# Substitutions in a minibinder against a Pyramidobacter SPOR domain-containing protein

The starting design was a helical minibinder of 87 residues, modelled against a SPOR domain-containing protein from Pyramidobacter. Every structure and outcome here was predicted computationally, and none has been tested by experiment.

Target: MRKSVFLMAVAGVFMGFGWRADHAVKMRKMENVETVTARYVAERAGRKDFFVVDLRGASPGGGQTAAYEVFLTPAQLESSEAAARLKRAGITSDAEIVLRGGSEEQTAAAAKRLLTLLNWNSLVVKRLATEP

Starting design: PSEAEISYYRDLAIVFIAFAYFLRVLRYLIKKFLEGEDLEEVVKEQKEKAKKKAEELYDDPYEREIFIEEVEANLDTVLALYRMYQQ

A model of the two together, with the target as the first chain:
């Protein structure tokens, strides 16, 4: 293969960088969930369009749930009812969602599912840091 | 601006900075390619330098990861084309 073919292929692949940059950021939001602290959540609790999705599926003890908290197991998120459950909780594509209570693998899968279900262009999904 | 917009533009800025860094590396890779050097070794060296550069640029591990992943993805693309050229 001639050197000029290699050089032209390189130039061609990188020609669409602006579109690729947009795509890379959007793919990253699906695949690499930003970690936030308990303080971050406390500062935003009760704000419009802020929610915590707890992957344990239920509050320990059953009684201390706030309006911003939504309890969904990973299985419930994968179910056909997930979109309806999120809508009933008031979660829209403009929402900021913090995932809590799951393993790293469960949290990554849940983030990807939420971004898919809620048209990720506007949606912000983050995860709560594990307790120190 | 919304939290989603802030997050998007922060990440986009880092991707643009990573691409600017990559373009400097690419110029060097093209030079080494024309000199007949083995780009496998040059890319390996440049990946290590990119990791060190990310540590200089960002304290936040999330931001470092964006930079490193973007630079390495572009270097891997060049390497894939180089391997095809050698066939």

The binder laid its first and third helices along the target's N-terminal region. Target residues are labelled as such throughout; all others are the binder's. At one end, F33, L81, Y82 and Y85 gathered around target F6, while L26 and I30 met target V10 and L7. In the middle, F19, F22, N74, T77 and V78 surrounded target F14, and V15, F16 and F19 covered target F17.

Farther along, the interface grew more polar. N74 hydrogen-bonded to target R20 and Y8 to target D22, while E69 and D11 formed salt bridges with target R28 and K29, respectively. This design was the first lead, and each trial was built on and compared with the current lead.

## Trial 1: Y62→R + Y85→L

Y62→R + Y85→L was predicted to bind worse, and the variant could not be placed reliably. Y85 had rested against target F6, while Y62 only grazed target R28 and K29. Losing an aromatic partner for that phenylalanine could have hurt, as could bringing arginine near basic residues.

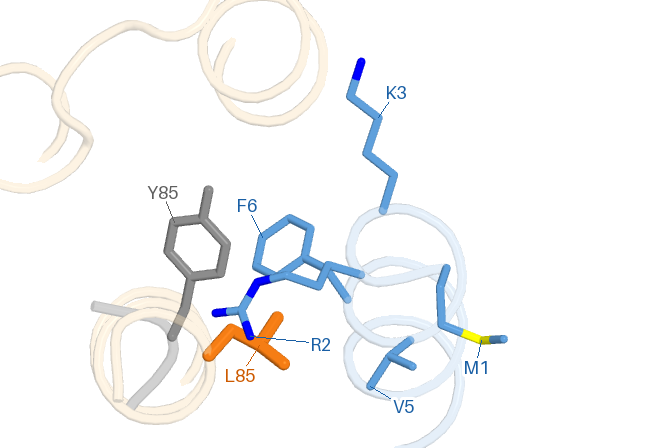
Y85→L beside target M1, R2, K3, V5 and F6, with the old side chain gray, the new one orange and target residues blue. These views use one predicted model apiece and draw its polar contacts as dashes; the text counts only contacts that most of the models share.

## Trial 2: A73→Y

A73→Y scored about level with the current lead and was not kept. The alanine had no consistent partner, whereas the tyrosine reached target R20, and E70 gained a salt bridge to that same arginine. There seemed to be room for a ring, but little reward for adding one.

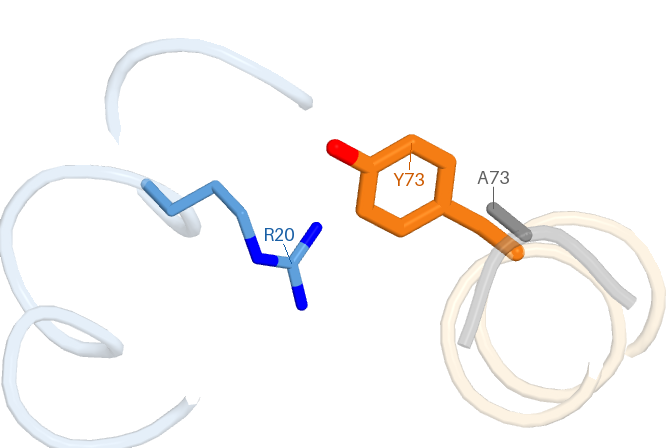
A73→Y with target R20.

## Trial 3: L81→F

L81→F was expected to hurt, and left the binding mode uncertain. Leucine had nestled among target F6, A9 and V10. Phenylalanine is also hydrophobic, but its larger, rigid ring may have fitted poorly with the rest of the interface unchanged.

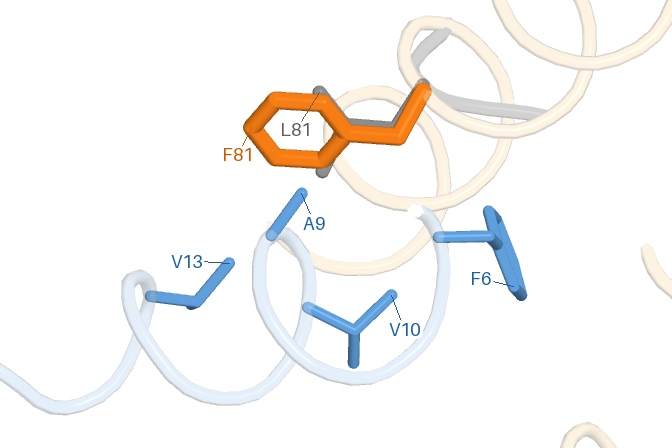
L81→F among target F6, A9, V10 and V13.

## Trial 4: I66→L + E70→F

I66→L + E70→F was predicted to destabilize the complex, with no dependable arrangement emerging. I66 had leaned on target R28, and E70 had brushed target A24. Either the altered branching at 66 or the replacement of an acid by a bulky ring at 70 could have been responsible.

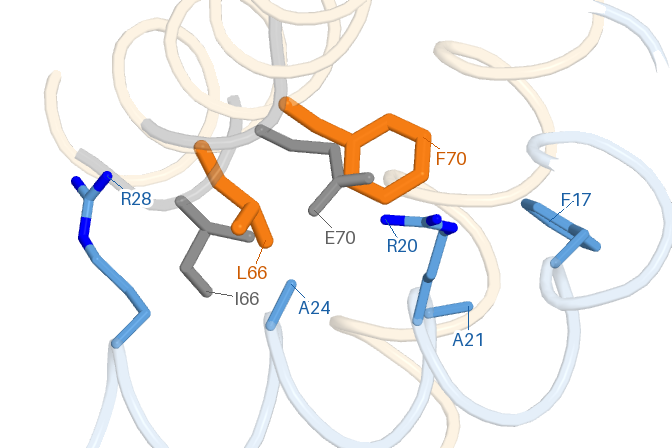
E70→F and I66→L near target F17, R20, A21, A24 and R28.

## Trial 5: E3→Q + N74→G

E3→Q + N74→G made little predicted difference and was set aside. Neither residue at position 3 engaged the target consistently. Glycine gave up the asparagine's hydrogen bond to target R20 and most of its contact with target F14, while T77 picked up target V13. The asparagine therefore looked dispensable.

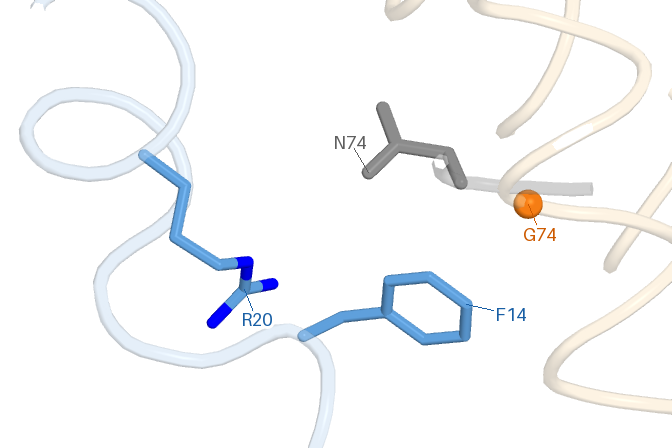
N74→G beside target F14 and R20.

## Trial 6: E69→W

E69→W scored below the current lead, and its position on the target was unresolved. The substitution removed the salt bridge to target R28 and put a large indole at a polar edge. Lost charge pairing, added bulk or both probably explained the result.

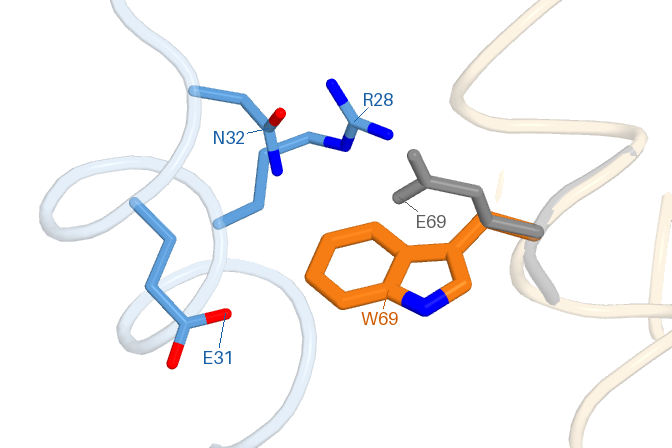
E69→W near target R28, E31 and N32, with the variant laid onto the earlier design's pose.

## Trial 7: E70→I + L81→F

With E70→I + L81→F, predicted binding was essentially unchanged, so the lead stood. Isoleucine reached target F17 and A21, where glutamate had only skimmed target A24. F81 kept target F6 and A9 but exchanged target V10 for V13, and Y8 lost its hold on target D22 and V25. Since L81→F alone had hurt, the hydrophobic contacts at 70 apparently compensated, perhaps by shifting how the binder sat.

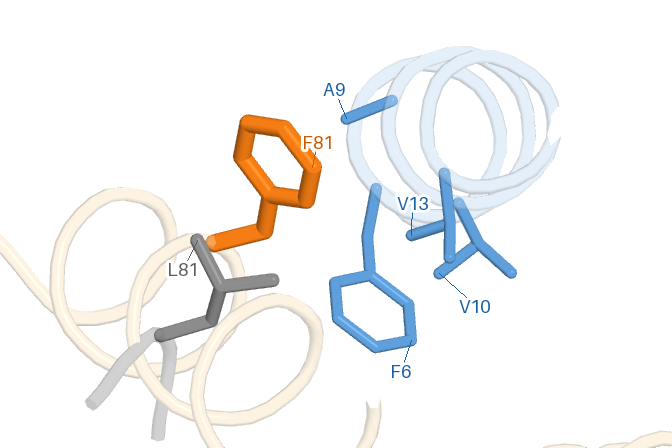
L81→F with target F6, A9, V10 and V13.

## Trial 8: E70→D + L81→F

E70→D + L81→F was predicted to bind worse, with no trustworthy placement. Aspartate, short and charged, could hardly supply the nonpolar contact that isoleucine had made with target F17 and A21. That suggested the ring at 81 was tolerated only with suitable help elsewhere.

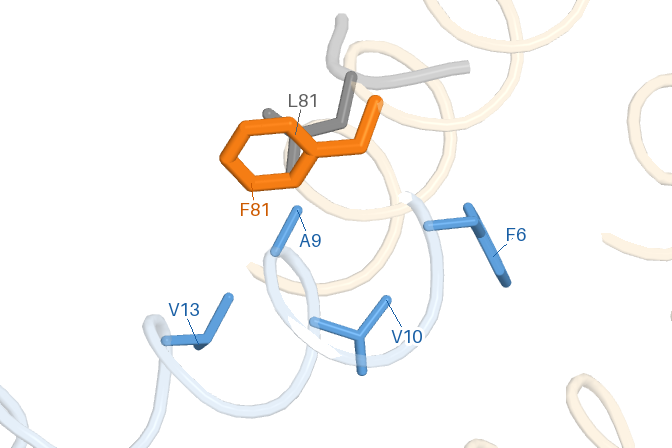
L81→F and the surrounding target F6, A9, V10 and V13.

## Trial 9: F19→N + Y62→H

The pair F19→N + Y62→H was expected to hurt, and no clear docking survived. F19 had lain against target F14 and F17, a surface that a small amide would cover poorly. Y62 had been only loosely associated with target R28 and K29, but this trial could not apportion the blame.

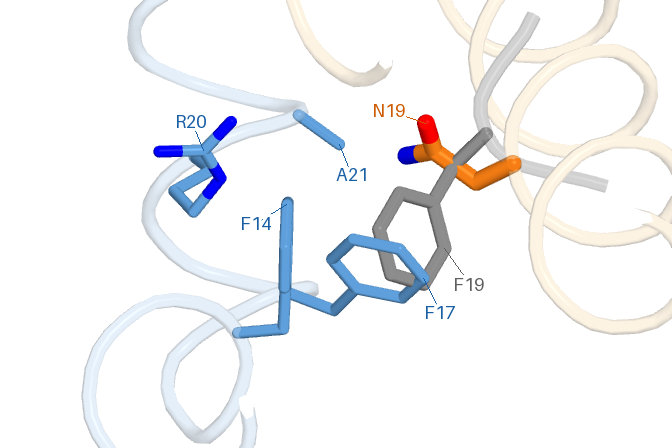
F19→N near target F14, F17, R20 and A21.

## Trial 10: E3→A + Y8→N + I30→Y

E3→A + Y8→N + I30→Y scored below the current lead and gave no reliable complex. E3 had lacked a regular partner. Y8, however, had both hydrogen-bonded to target D22 and covered target V25, and I30 had met target L7. Shortening the former or enlarging the latter seemed the likelier cause.

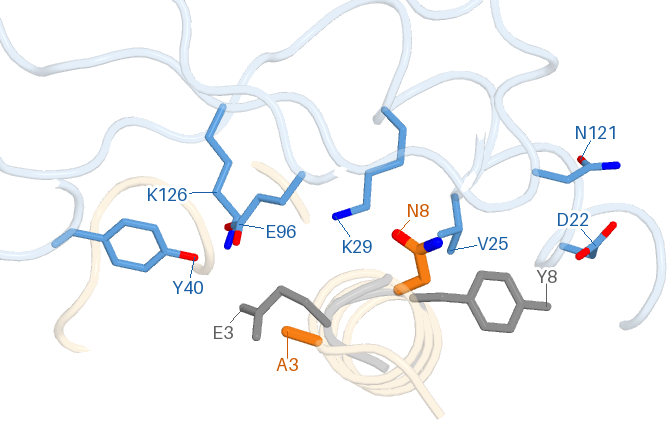
Y8→N and E3→A with target D22, V25, K29, Y40, E96, N121 and K126, the variant laid onto the earlier design's pose.

## Trial 11: N74→E

N74→E was predicted to bind better and became the current lead. Glutamate preserved the contact with target F14 and turned the hydrogen bond to target R20 into a salt bridge. Elsewhere, A4 gained target V124 and T77 lost target F14. As the glycine variant had cost little, the benefit plausibly came from a charge that neither glycine nor asparagine could offer the arginine.

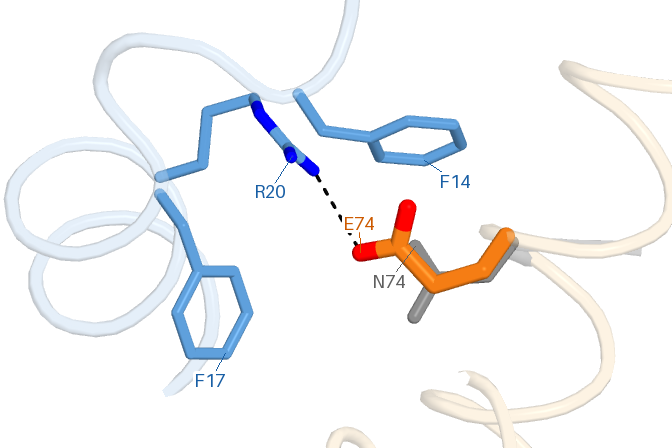
N74→E beside target F14, F17 and R20.

## Trial 12: Y62→H + E74→N

Y62→H + E74→N fell far below the current lead, and the binder's placement became uncertain. Restoring asparagine removed the salt bridge to target R20. Yet this variant was simply the starting design with H62, and that design had docked, so the histidine was implicated too. Y62's light contacts with target R28, K29, N32 and E34 did not explain such sensitivity.

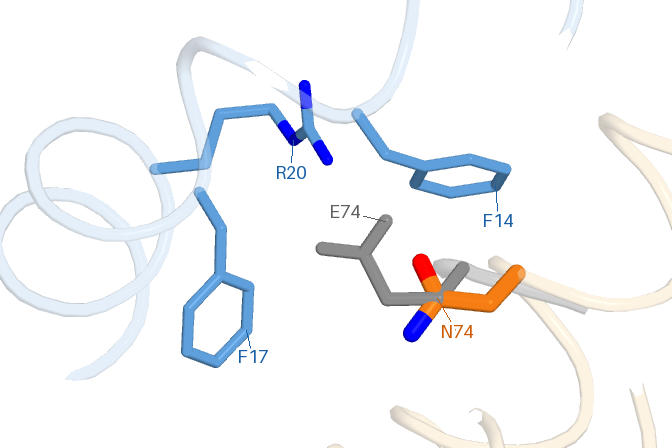
E74→N beside target F14, F17 and R20.

## Trial 13: E3→H + Y82→E

E3→H + Y82→E was expected neither to help nor to hurt, and was not adopted. In the current lead, E3 paired with target K126 but also sat near the like-charged target E96, so losing both may have balanced out. E82 retained only a faint contact with target F6, while L34 gained a backbone hydrogen bond to target K3.

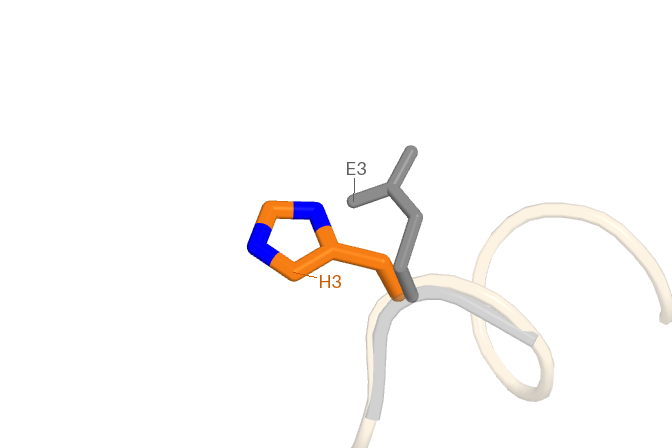
E3→H, with the old binder laid onto the new pose and no target residue close enough to be drawn.

## Trial 14: K51→I + E65→K

K51→I + E65→K was predicted to stabilize the complex greatly, and both substitutions were carried forward. Position 51, on the second helix, had no lasting target contact before or after. E65 had lain against target R28, whereas lysine turned to target N32. Elsewhere, V15 gained target V25, and R10 moved away from the like-charged target K29.

These modest shifts did not account for so large a gain. Isoleucine might have firmed up the binder's own fold, but neither substitution was tried alone.

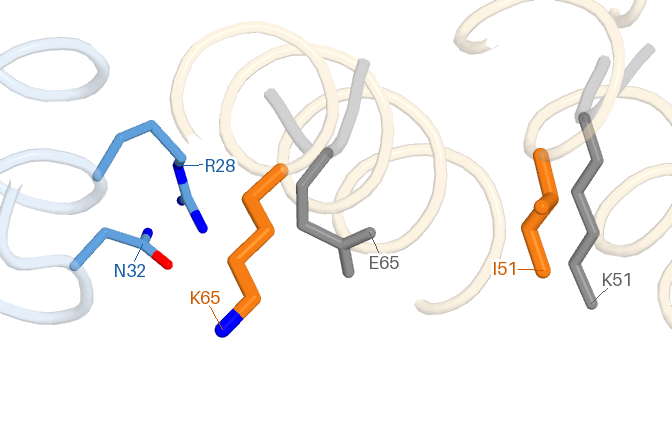
E65→K and K51→I, with target R28 and N32.

## Trial 15: R10→E + L26→I + F33→L

R10→E + L26→I + F33→L was predicted to bind far worse. R10 had by now formed a salt bridge with target E34, which the charge reversal abolished. I26 still met target V10. L33 kept target F6 and made a backbone hydrogen bond to target K3, but lost the ring's packing against target K3 and L7. E3 also parted from target K126. Losses at both ends of the interface probably added up.

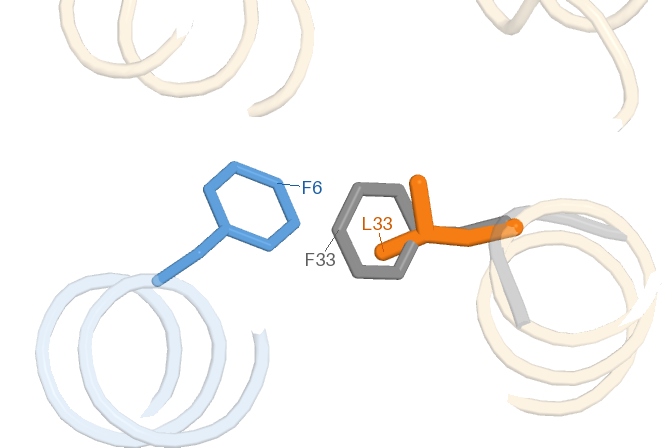
F33→L near target F6, with the old binder laid onto the new pose.

## Trial 16: A73→Y

On this newer background, A73→Y scored much the same as the current lead and was again left out. Alanine had only just reached target R28, and tyrosine merely skirted target R20 and R28. The ring apparently found no surface to settle on.

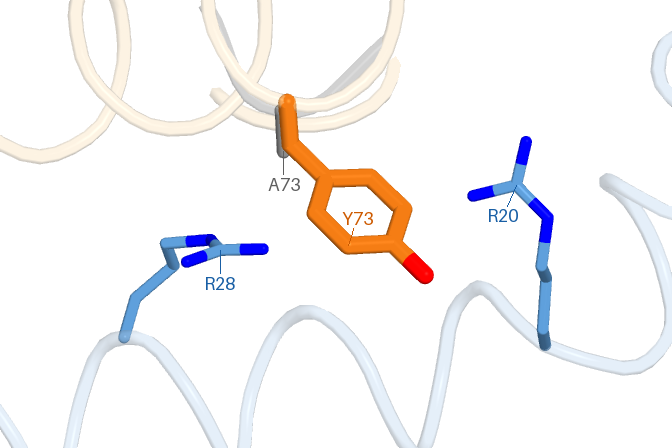
A73→Y near target R20 and R28.

## Trial 17: Y85→F

Y85→F left the predicted stability about where it was, and the tyrosine stayed. Y85 had contacted target M1, R2, K3 and F6. Phenylalanine kept target F6, shifted toward target V5 and A9, and made a backbone hydrogen bond with target R2. The hydroxyl thus seemed unnecessary.

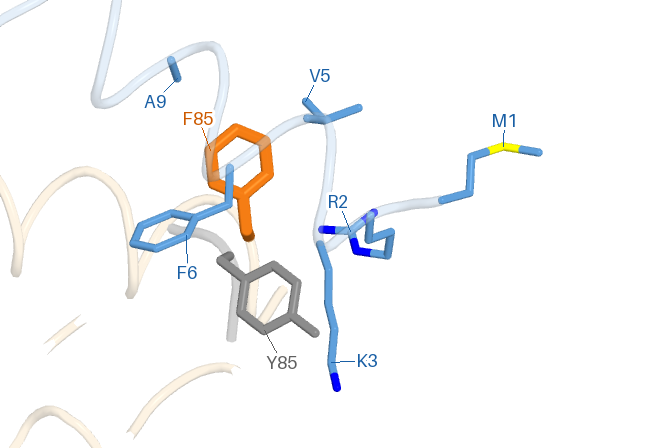
Y85→F among target M1, R2, K3, V5, F6 and A9.

## Trial 18: F16→N + F19→R + A73→Y

F16→N + F19→R + A73→Y was expected to help, and all three substitutions were kept. F16 had covered target F17 and A21, but asparagine only grazed the latter. R19 left target F14 and F17 to lie against target W19 and hydrogen-bond to the backbone of target W19 and R20. Y73 settled on target M27, F22 gained target W19, and Y8 gained target W120 while losing target D22.

The middle of the interface had shifted from target F17 to target W19. Arginine suits such a loop, since it can lie along an indole while donating hydrogen bonds to backbone carbonyls. A73→Y alone had been neutral, so the gain probably required at least one of the other substitutions.

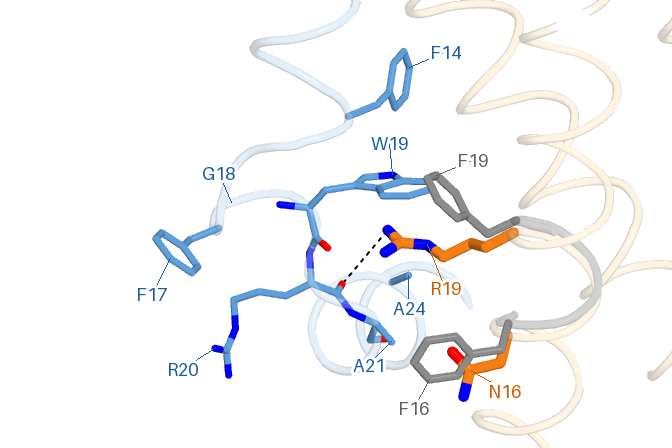
F19→R and F16→N near target F14, F17, G18, W19, R20, A21 and A24.

## The final design

The best design overall came from trial 18 and carried F16→N + F19→R + K51→I + E65→K + A73→Y + N74→E. It was predicted to bind far better than the start, with a confidently modelled interface.

Final design: PSEAEISYYRDLAIVNIARAYFLRVLRYLIKKFLEGEDLEEVVKEQKEKAIKKAEELYDDPYERKIFIEEVEYELDTVLALYRMYQQ

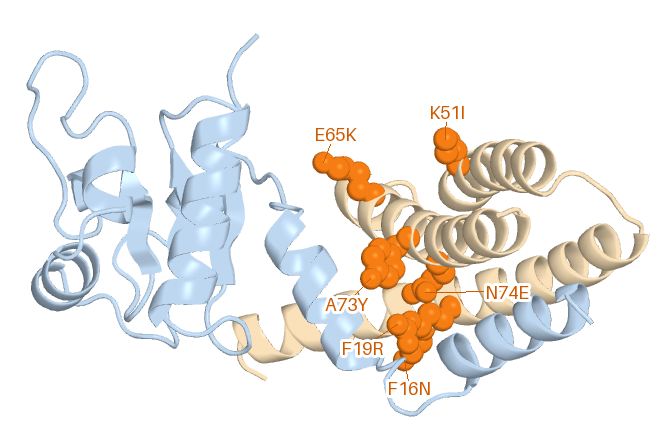
The final complex, with the target pale blue, the binder pale orange and side chains that differ from the start as orange spheres.

## What this target wants from a binder

The predictions favor hydrophobic cover for the target's N-terminal helix. F33, L81 and an aromatic residue at 85, either tyrosine or phenylalanine, enclosed target F6. L26 and I30 covered target V10 and L7, and F22, T77 and V78 met target F14. Farther along, Y8, L12 and V15 shielded target V25.

Around the target's W19 loop, the models favor long polar side chains: arginine at 19, introduced with N16 and Y73, and glutamate at 74. E74 first paired with target R20 but finally hydrogen-bonded to target W19. At the polar edge, they favor complementary groups, with R10 facing target E34, E70 facing target R28, and E69 hydrogen-bonding to target N32. Y62 lay along target N32, V33 and E34, and every variant replacing it fared worse. I51 and K65 are best retained together, although their predicted benefit remains unexplained.

The predictions argue against tryptophan at 69, histidine at 62, phenylalanine at 81 without a compensating change, and reversing the charge at 10 while trimming the hydrophobic residues at 26 and 33. Positions 3 and 82 appeared more forgiving.